Designing a nanobody against an RRM domain of human hnRNP R

The target is an RNA recognition motif (RRM) of human heterogeneous nuclear ribonucleoprotein R. The site combines exposed phenylalanines on its beta sheet with surrounding loops that carry both basic and acidic residues.

Target sequence: NRLFVGSIPKNKTKENILEEFSKVTEGLVDVILYHQPDDKKKNRGFCFLEYEDHKSAAQARRRLMSGKVKVWGNVVTVEWADP

Starting nanobody sequence: EVQLVESGGGVVQPGRSLRLSCAASGFTFSYYMMHWVRQAPGKGLEWIGNIFMGVFREYNPSLKSLVTISRDDSTNTLYLQMNSLRAEDTAIYYCAREKLKDPDGFEIDYWGKGTLVTVSS

This is the structural model for those sequences.
């Protein structure tokens, strides 16, 4: 029930990401956001989205992959994370 | 046992291209972020770039026009394509595995033995 999402703008926070992806998907529970080692104000350009169950994650993945949903003006890259 | 084995190094002429390989074994290759790092004679380590999930890539800005990182998860192989090689690209090139456990940390937990690239006319 976890998705990898790339193409995250480097200036976005965990809270920014949670807010925006909750608007376009359902069941989002948490965001795992990695920060740059030499500048903790910047993220590394990707995150993981944790959903409450597999069904919610699958629906979110299909929606984000559809090309109809843009986040911050861009269509993001999405893959399944951790089998 | 985790192993990373680089290959493809050697002597090349300036202006030529070279592709290095890193054969990975002993772990689930597709789960890890992988890096290329080089060390020129008498210098410190210089990060080249990384790749994760086949779709996420970052490069050292000073090298980004000269290099491309790719991976083939079906053969557990990481690649570094280098173009328009210069004498200053002479170095030992290493592949490295990043442990992505700590969102606020950065840890390379395994390094390859390196492969030497010498750019000389």
């Amino acid at each position: 029930n976890r998705l990898f999402v790339g193409s995250i703008p480097k200036n976005k926070t965990k809270e920014n990401i949670l807010e925006e992806f909750s608007k376009v998907t359902e069941g989002l529970v948490d965001v795992i956001l990695y920060h740059q080692p030499d500048d903790k104000k910047k993220n590394r350009g990707f995150c993981f989205l944790e959903y409450e169950d597999h069904k919610s994650a699958a629906q979110a993945r299909r929606r984000l992959m559809s090309g109809k949903v843009k986040v911050w003006g861009n269509v993001v890259t999405v893959e399944w994370a951790d089998p | 046992e985790v192993q990373l084995v680089e290959s493809g190094g050697g002597v090349v002429q300036p202006g030529r291209s070279l592709r290095l390989s890193c054969a990975a074994s002993g772990f689930t290759f597709s789960y890890y972020m992988m890096h290329w790092v080089r060390q020129a004679p008498g210098k410190g380590l210089e990060w080249i770039g990384n790749i994760f999930m086949g779709v996420f890539r970052e490069y050292n800005p000073s090298l980004k026009s000269l290099v491309t990182i790719s991976r083939d998860d079906s053969t557990n192989t990481l690649y570094l394509q280098m173009n328009s090689l210069r004498a200053e690209d002479t170095a030992i090139y290493y592949c490295a595995r990043e442990k992505l456990k700590d969102p606020d940390g950065f840890e390379i937990d395994y390094w390859g033995k390196g492969t030497l690239v010498t750019v000389s006319s």

All structures and changes in binding here are predictions, not measurements. Numbering is sequential along each chain, with no antibody scheme. Each variant is made from, and compared with, the template, meaning the best design so far. Substitutions are always in the binder.

Q: Is the S30Y/M53Y variant predicted to bind more tightly than the starting template?

A: Yes, much more tightly. In CDR2, M53 lies against target F4 and E79, whereas Y53 meets F4, F48 and A81 and hydrogen-bonds to the A81 backbone. In CDR1, Y30 adds contact with target P83 and a hydrogen bond to the W80 backbone. Both tyrosines carry forward.

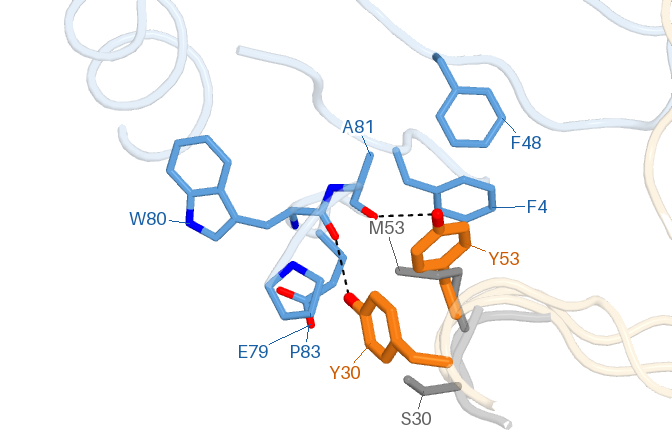
M53Y and S30Y, with old side chains gray and new ones orange, beside target F4, F48, W80, A81 and P83 in blue. Here and below, any dashes link polar atoms that lie close in one sampled model; the text counts only contacts that most of the models share.

Q: Does Y31V/Y53I make this a weaker predicted binder?

A: Yes, far weaker. I53 retains only target F4, and V31 merely grazes target D82, where Y31 forms a hydrogen bond and also reaches P83. These branched side chains are probably too short.

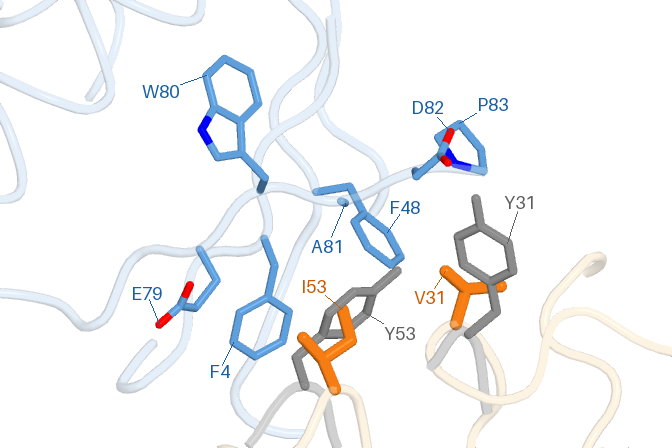
Y53I and Y31V with target F4, F48, A81, D82 and P83.

Q: Is Y53L/L100I expected to keep, gain or lose binding?

A: It is likely to lose a great deal. L53 gives up target F48 and A81, and binder Y30 loses its contacts too. In CDR3, I100 keeps target Y34 but trades F46 for F48.

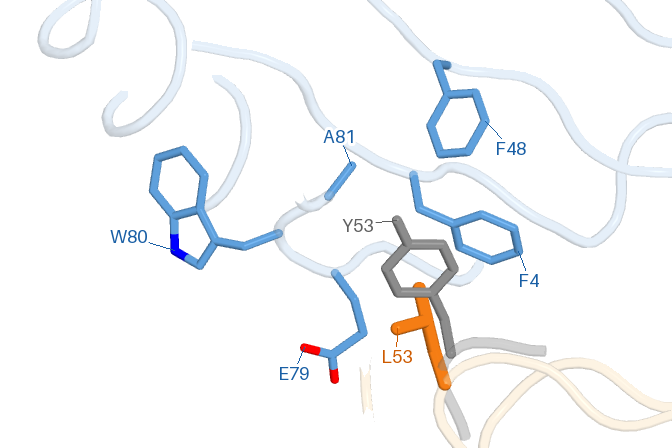
Y53L with target F4, F48 and A81.

Q: Does Y31F/Y53R compromise predicted binding?

A: Yes, severely. R53 hydrogen-bonds to the target backbone at W80 and A81 but leaves F4 and F48, while F31 lacks the hydroxyl that bonds to target D82. New polar contacts apparently cannot cover these losses.

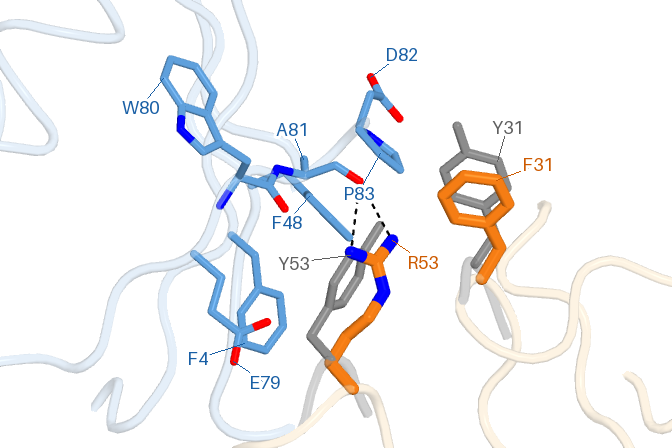
Y53R and Y31F with target F4, F48, W80, A81 and D82.

Q: Is Y53M/P103S modelled to bind more tightly than the template?

A: No, less tightly. Methionine still covers target F4 and F48 but loses A81 and its hydrogen bond, a plausible cause. Binder position 103 only brushes the target as either proline or serine.

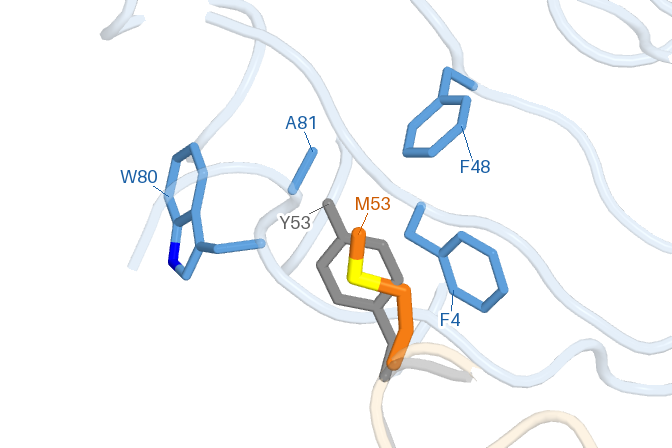
Y53M with target F4, F48, W80 and A81.

Q: Does G54H/V55S/F106I weaken predicted binding?

A: No, it strengthens it. G54 has no stable contact and V55 rests on target F4, whereas H54 and S55 each hydrogen-bond to target E79 through both backbone and side chain. Such donors suit a carboxylate. I106 also settles against target P37 and R44, which F106 only skims, so the credit cannot be divided. All three join the template.

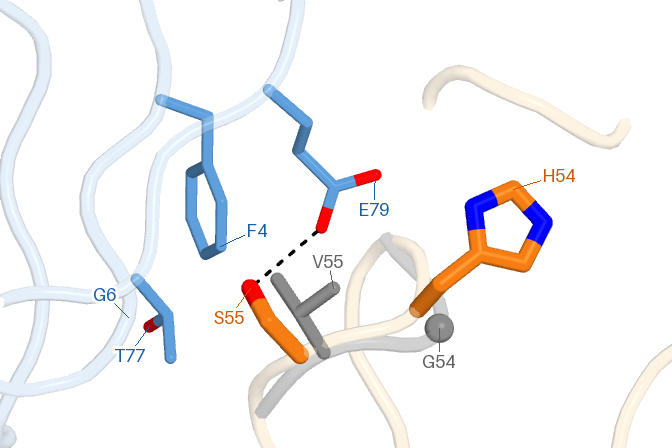
V55S and G54H with target F4, T77 and E79.

Q: Should we expect Y31S/D104Y to keep, gain or lose binding?

A: It is expected to gain. D104 hardly reaches target K40, but the broad Y104 ring lies against H35 and K40, and binder P103 gains a backbone hydrogen bond with H35. This seems to outweigh S31 letting go of target D82 and P83. Both substitutions carry forward.

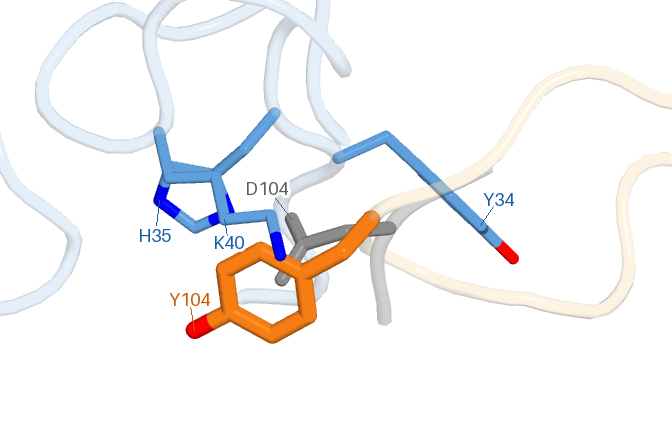
D104Y with target Y34, H35 and K40.

Q: Does Y53F/P103I compromise computed binding relative to this new template?

A: Yes, it does. F53 keeps most of the ring's packing but loses target E79 and the hydrogen bond to A81. I103 preserves the backbone bond to target H35 and adds Y34, so the missing hydroxyl is the likelier cause.

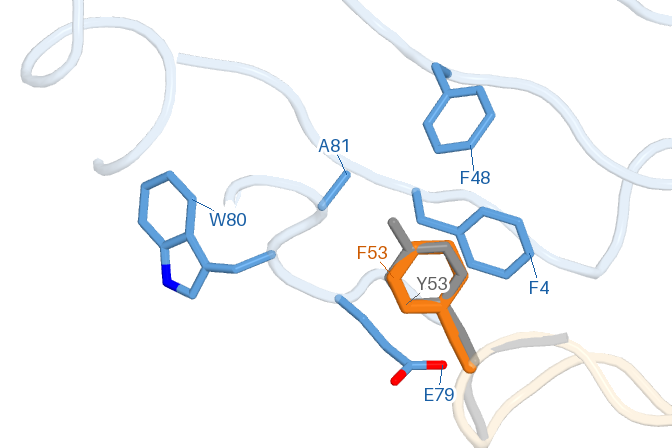
Y53F with target F4, F48, E79 and A81.

Q: Is S55V/Y104D predicted to bind more tightly than the template?

A: No, less tightly. V55 keeps its backbone bond to target E79 but has no hydroxyl to offer it. D104 loses the ring's contacts with target H35 and K40. Either change could contribute.

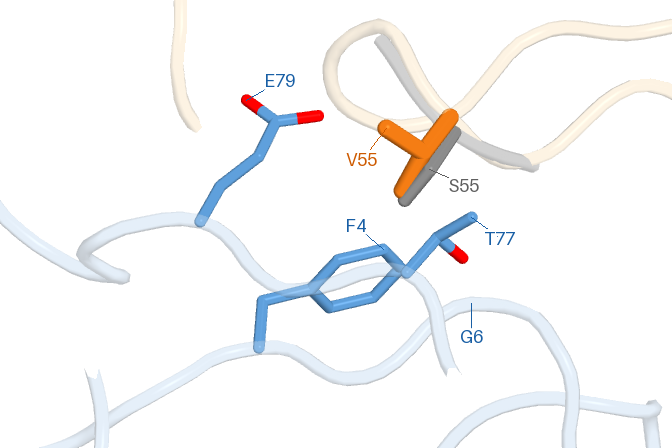
S55V with target F4, T77 and E79.

Q: Does P103I/Y104D make the nanobody a weaker predicted binder?

A: No, binding is about unchanged. The Y104 packing and the P103 backbone bond to target H35 disappear, but binder D102 now meets target Y34 and hydrogen-bonds to H35, which may compensate. The template stays as it is.

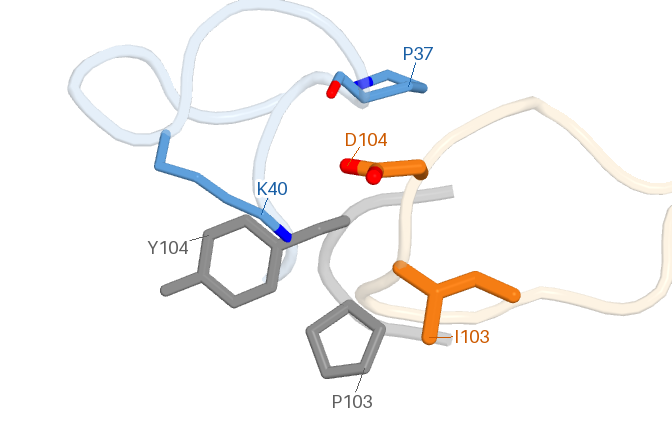
Y104D and P103I, with the old binder overlaid on the new pose, near target P37 and K40.

Q: Is H54K/E98D expected to keep, gain or lose binding?

A: It is likely to lose heavily. Despite its positive charge, K54 drops histidine's side-chain hydrogen bond to target E79. D98 loses the salt bridge to target R44, presumably because aspartate is a carbon shorter than glutamate.

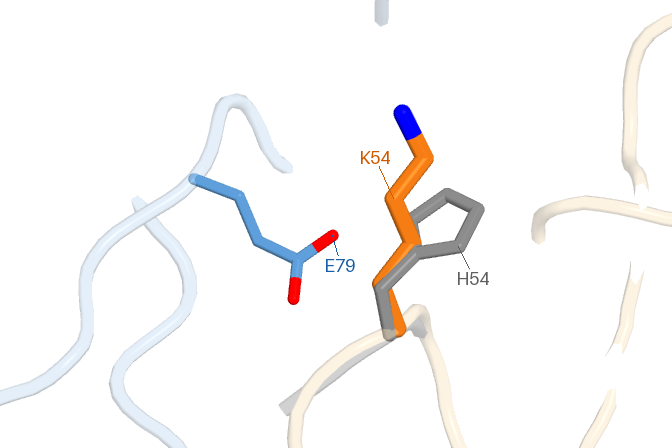
H54K with target E79.

Q: Does M33W/G105V compromise modelled binding?

A: Yes, greatly. W33 touches target R44 and F46 as methionine does, but binder F56 loses target G6 and R44, and V105 loses glycine's faint contacts. Added bulk may disturb the fit, though the contacts hardly explain so large a drop.

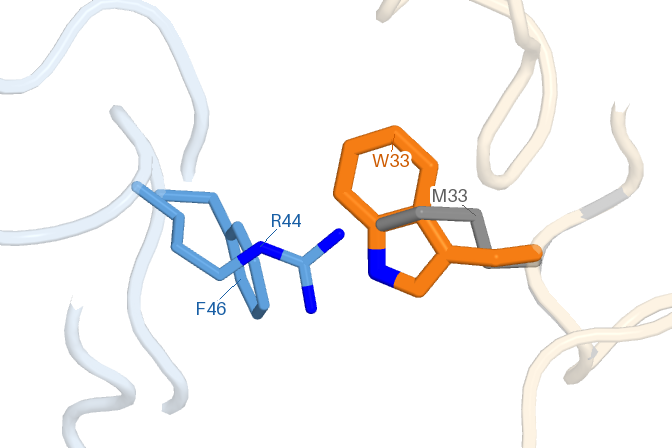
M33W with target R44 and F46.

Q: Is Y30L/F56N/D102K predicted to bind more tightly than the template?

A: No, far less tightly. The variant cannot be placed reliably on the target, so its contacts are unknown. In the template, F56 spans target F4, G6, R44, G45 and F46, making small, polar asparagine a reasonable but unproven suspect.

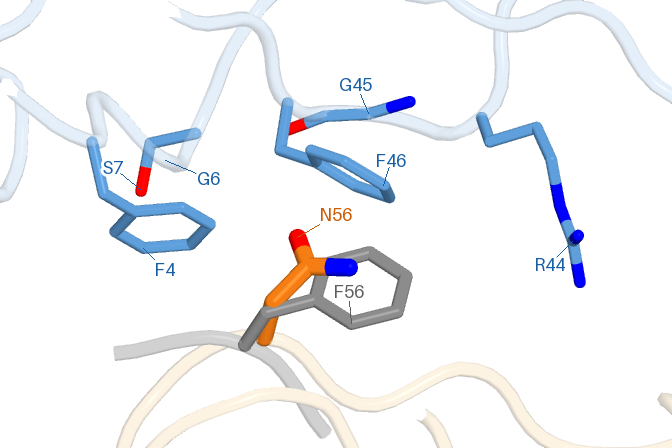
F56N with target F4, G6, R44, G45 and F46.

Q: Does Y53D/S55H weaken computed binding?

A: Yes, by a wide margin. D53 abandons the aromatic patch and puts a negative charge beside target E79, which probably repels it. H55 keeps target T77 but loses serine's hydrogen bonds to E79.

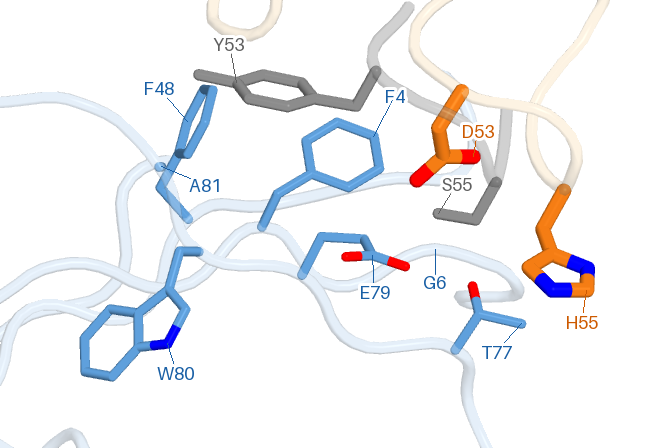
Y53D and S55H with target F4, F48, T77 and E79.

Q: Should we expect Y53M/H54S/F56Y to keep, gain or lose binding?

A: A large loss is expected. M53 preserves the packing but not the bond to target A81, while S54 still bonds to target E79. Y56 gains a hydrogen bond to the target's R44 backbone but packs only against F46, suggesting that its hydroxyl shifts the ring.

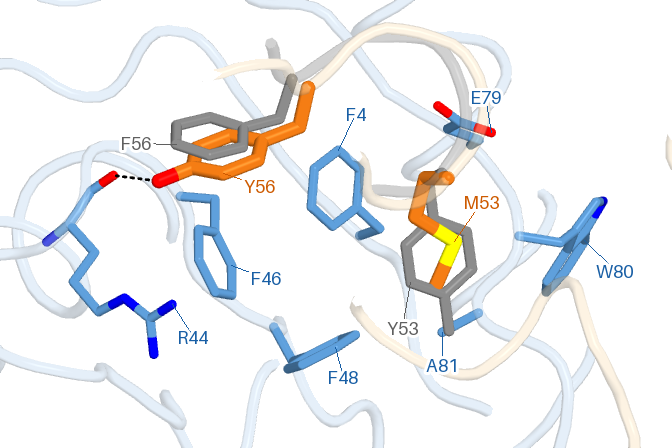
Y53M and F56Y with target F4, R44, F46, F48 and A81.

Q: Does Y30F/Y53L/E58Y compromise predicted binding?

A: Yes, badly. F30 leaves target P83, L53 loses target F48 and A81, and neutral Y58 cannot replace the salt bridge to target K10. No single loss can take the blame.

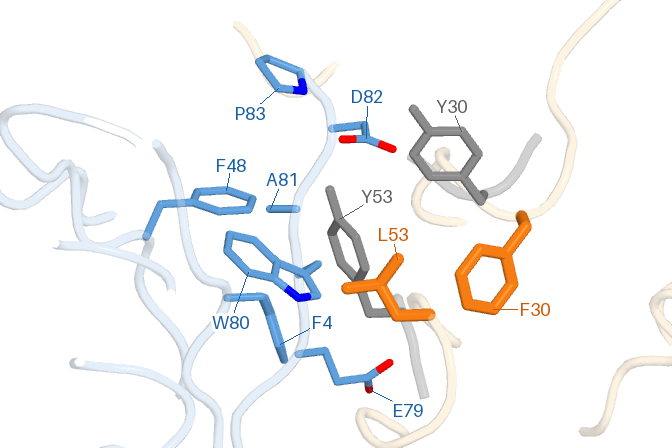
Y53L and Y30F with target F4, F48, A81 and P83.

Q: Is F52L/L100W modelled to bind more tightly than the template?

A: No, less tightly. The smaller L52 keeps target F4 and F46 but misses F48. L100 rests against target Y34 and F46, whereas W100 scarcely meets Y34, perhaps because it is too bulky to fit there.

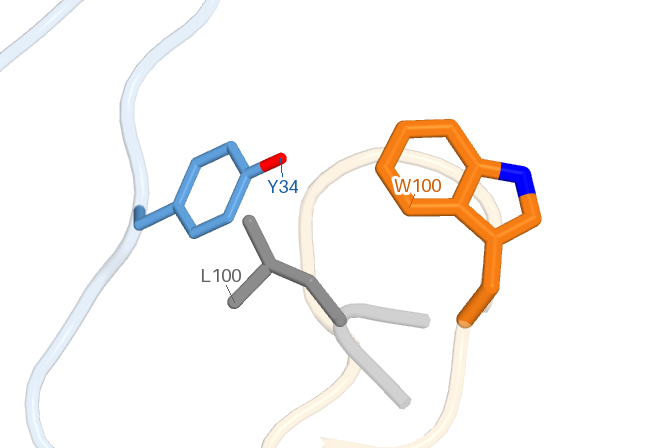
L100W, with the old binder overlaid on the new pose, beside target Y34.

Q: Does Y53F/Y104D make this a weaker predicted binder?

A: Yes, weaker. F53 again loses the bond to target A81, and D104 only brushes target K40. Both Y53F variants fall back, while their partner substitutions are tolerated together in P103I/Y104D, which points toward the Y53 hydroxyl without isolating it.

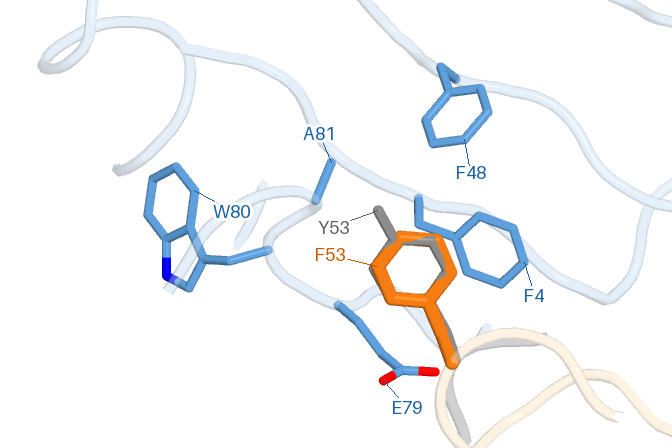
Y53F with target F4, F48, E79 and A81.

The best design carries S30Y/Y31S/M53Y/G54H/V55S/D104Y/F106I. It is predicted to bind far better than the start, and its interface is modelled with confidence.

Final sequence: EVQLVESGGGVVQPGRSLRLSCAASGFTFYSYMMHWVRQAPGKGLEWIGNIFYHSFREYNPSLKSLVTISRDDSTNTLYLQMNSLRAEDTAIYYCAREKLKDPYGIEIDYWGKGTLVTVSS

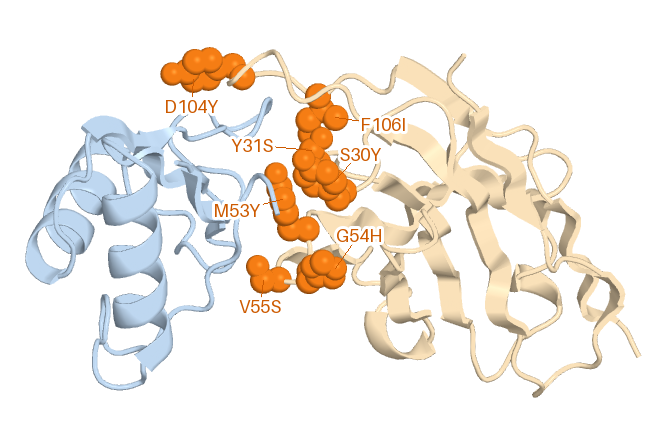
The final complex, with the target pale blue, the binder pale orange and side chains that differ from the start as orange spheres.

The predictions favor an aromatic CDR2, with binder F52, Y53 and F56 covering target F4, F46 and F48. Tyrosine appears to suit position 53 because it combines ring packing with a hydrogen bond to the target's A81 backbone. Beside it, the donors H54 and S55 suit target E79, while binder glutamates E58 and E98 reach target K10 and R44. Binder Y30, M33, L100 and I106 supply the surrounding packing. Y104 adds more, although that part of CDR3 can find other contacts.

The predictions disfavor every variant that replaces binder Y53, as well as combinations that remove the donors to target E79, shorten or neutralize the binder's salt-bridging glutamates, alter its F52 or F56, or put tryptophan at its positions 33 or 100. Because substitutions are always tried in groups, each single-position preference remains an inference.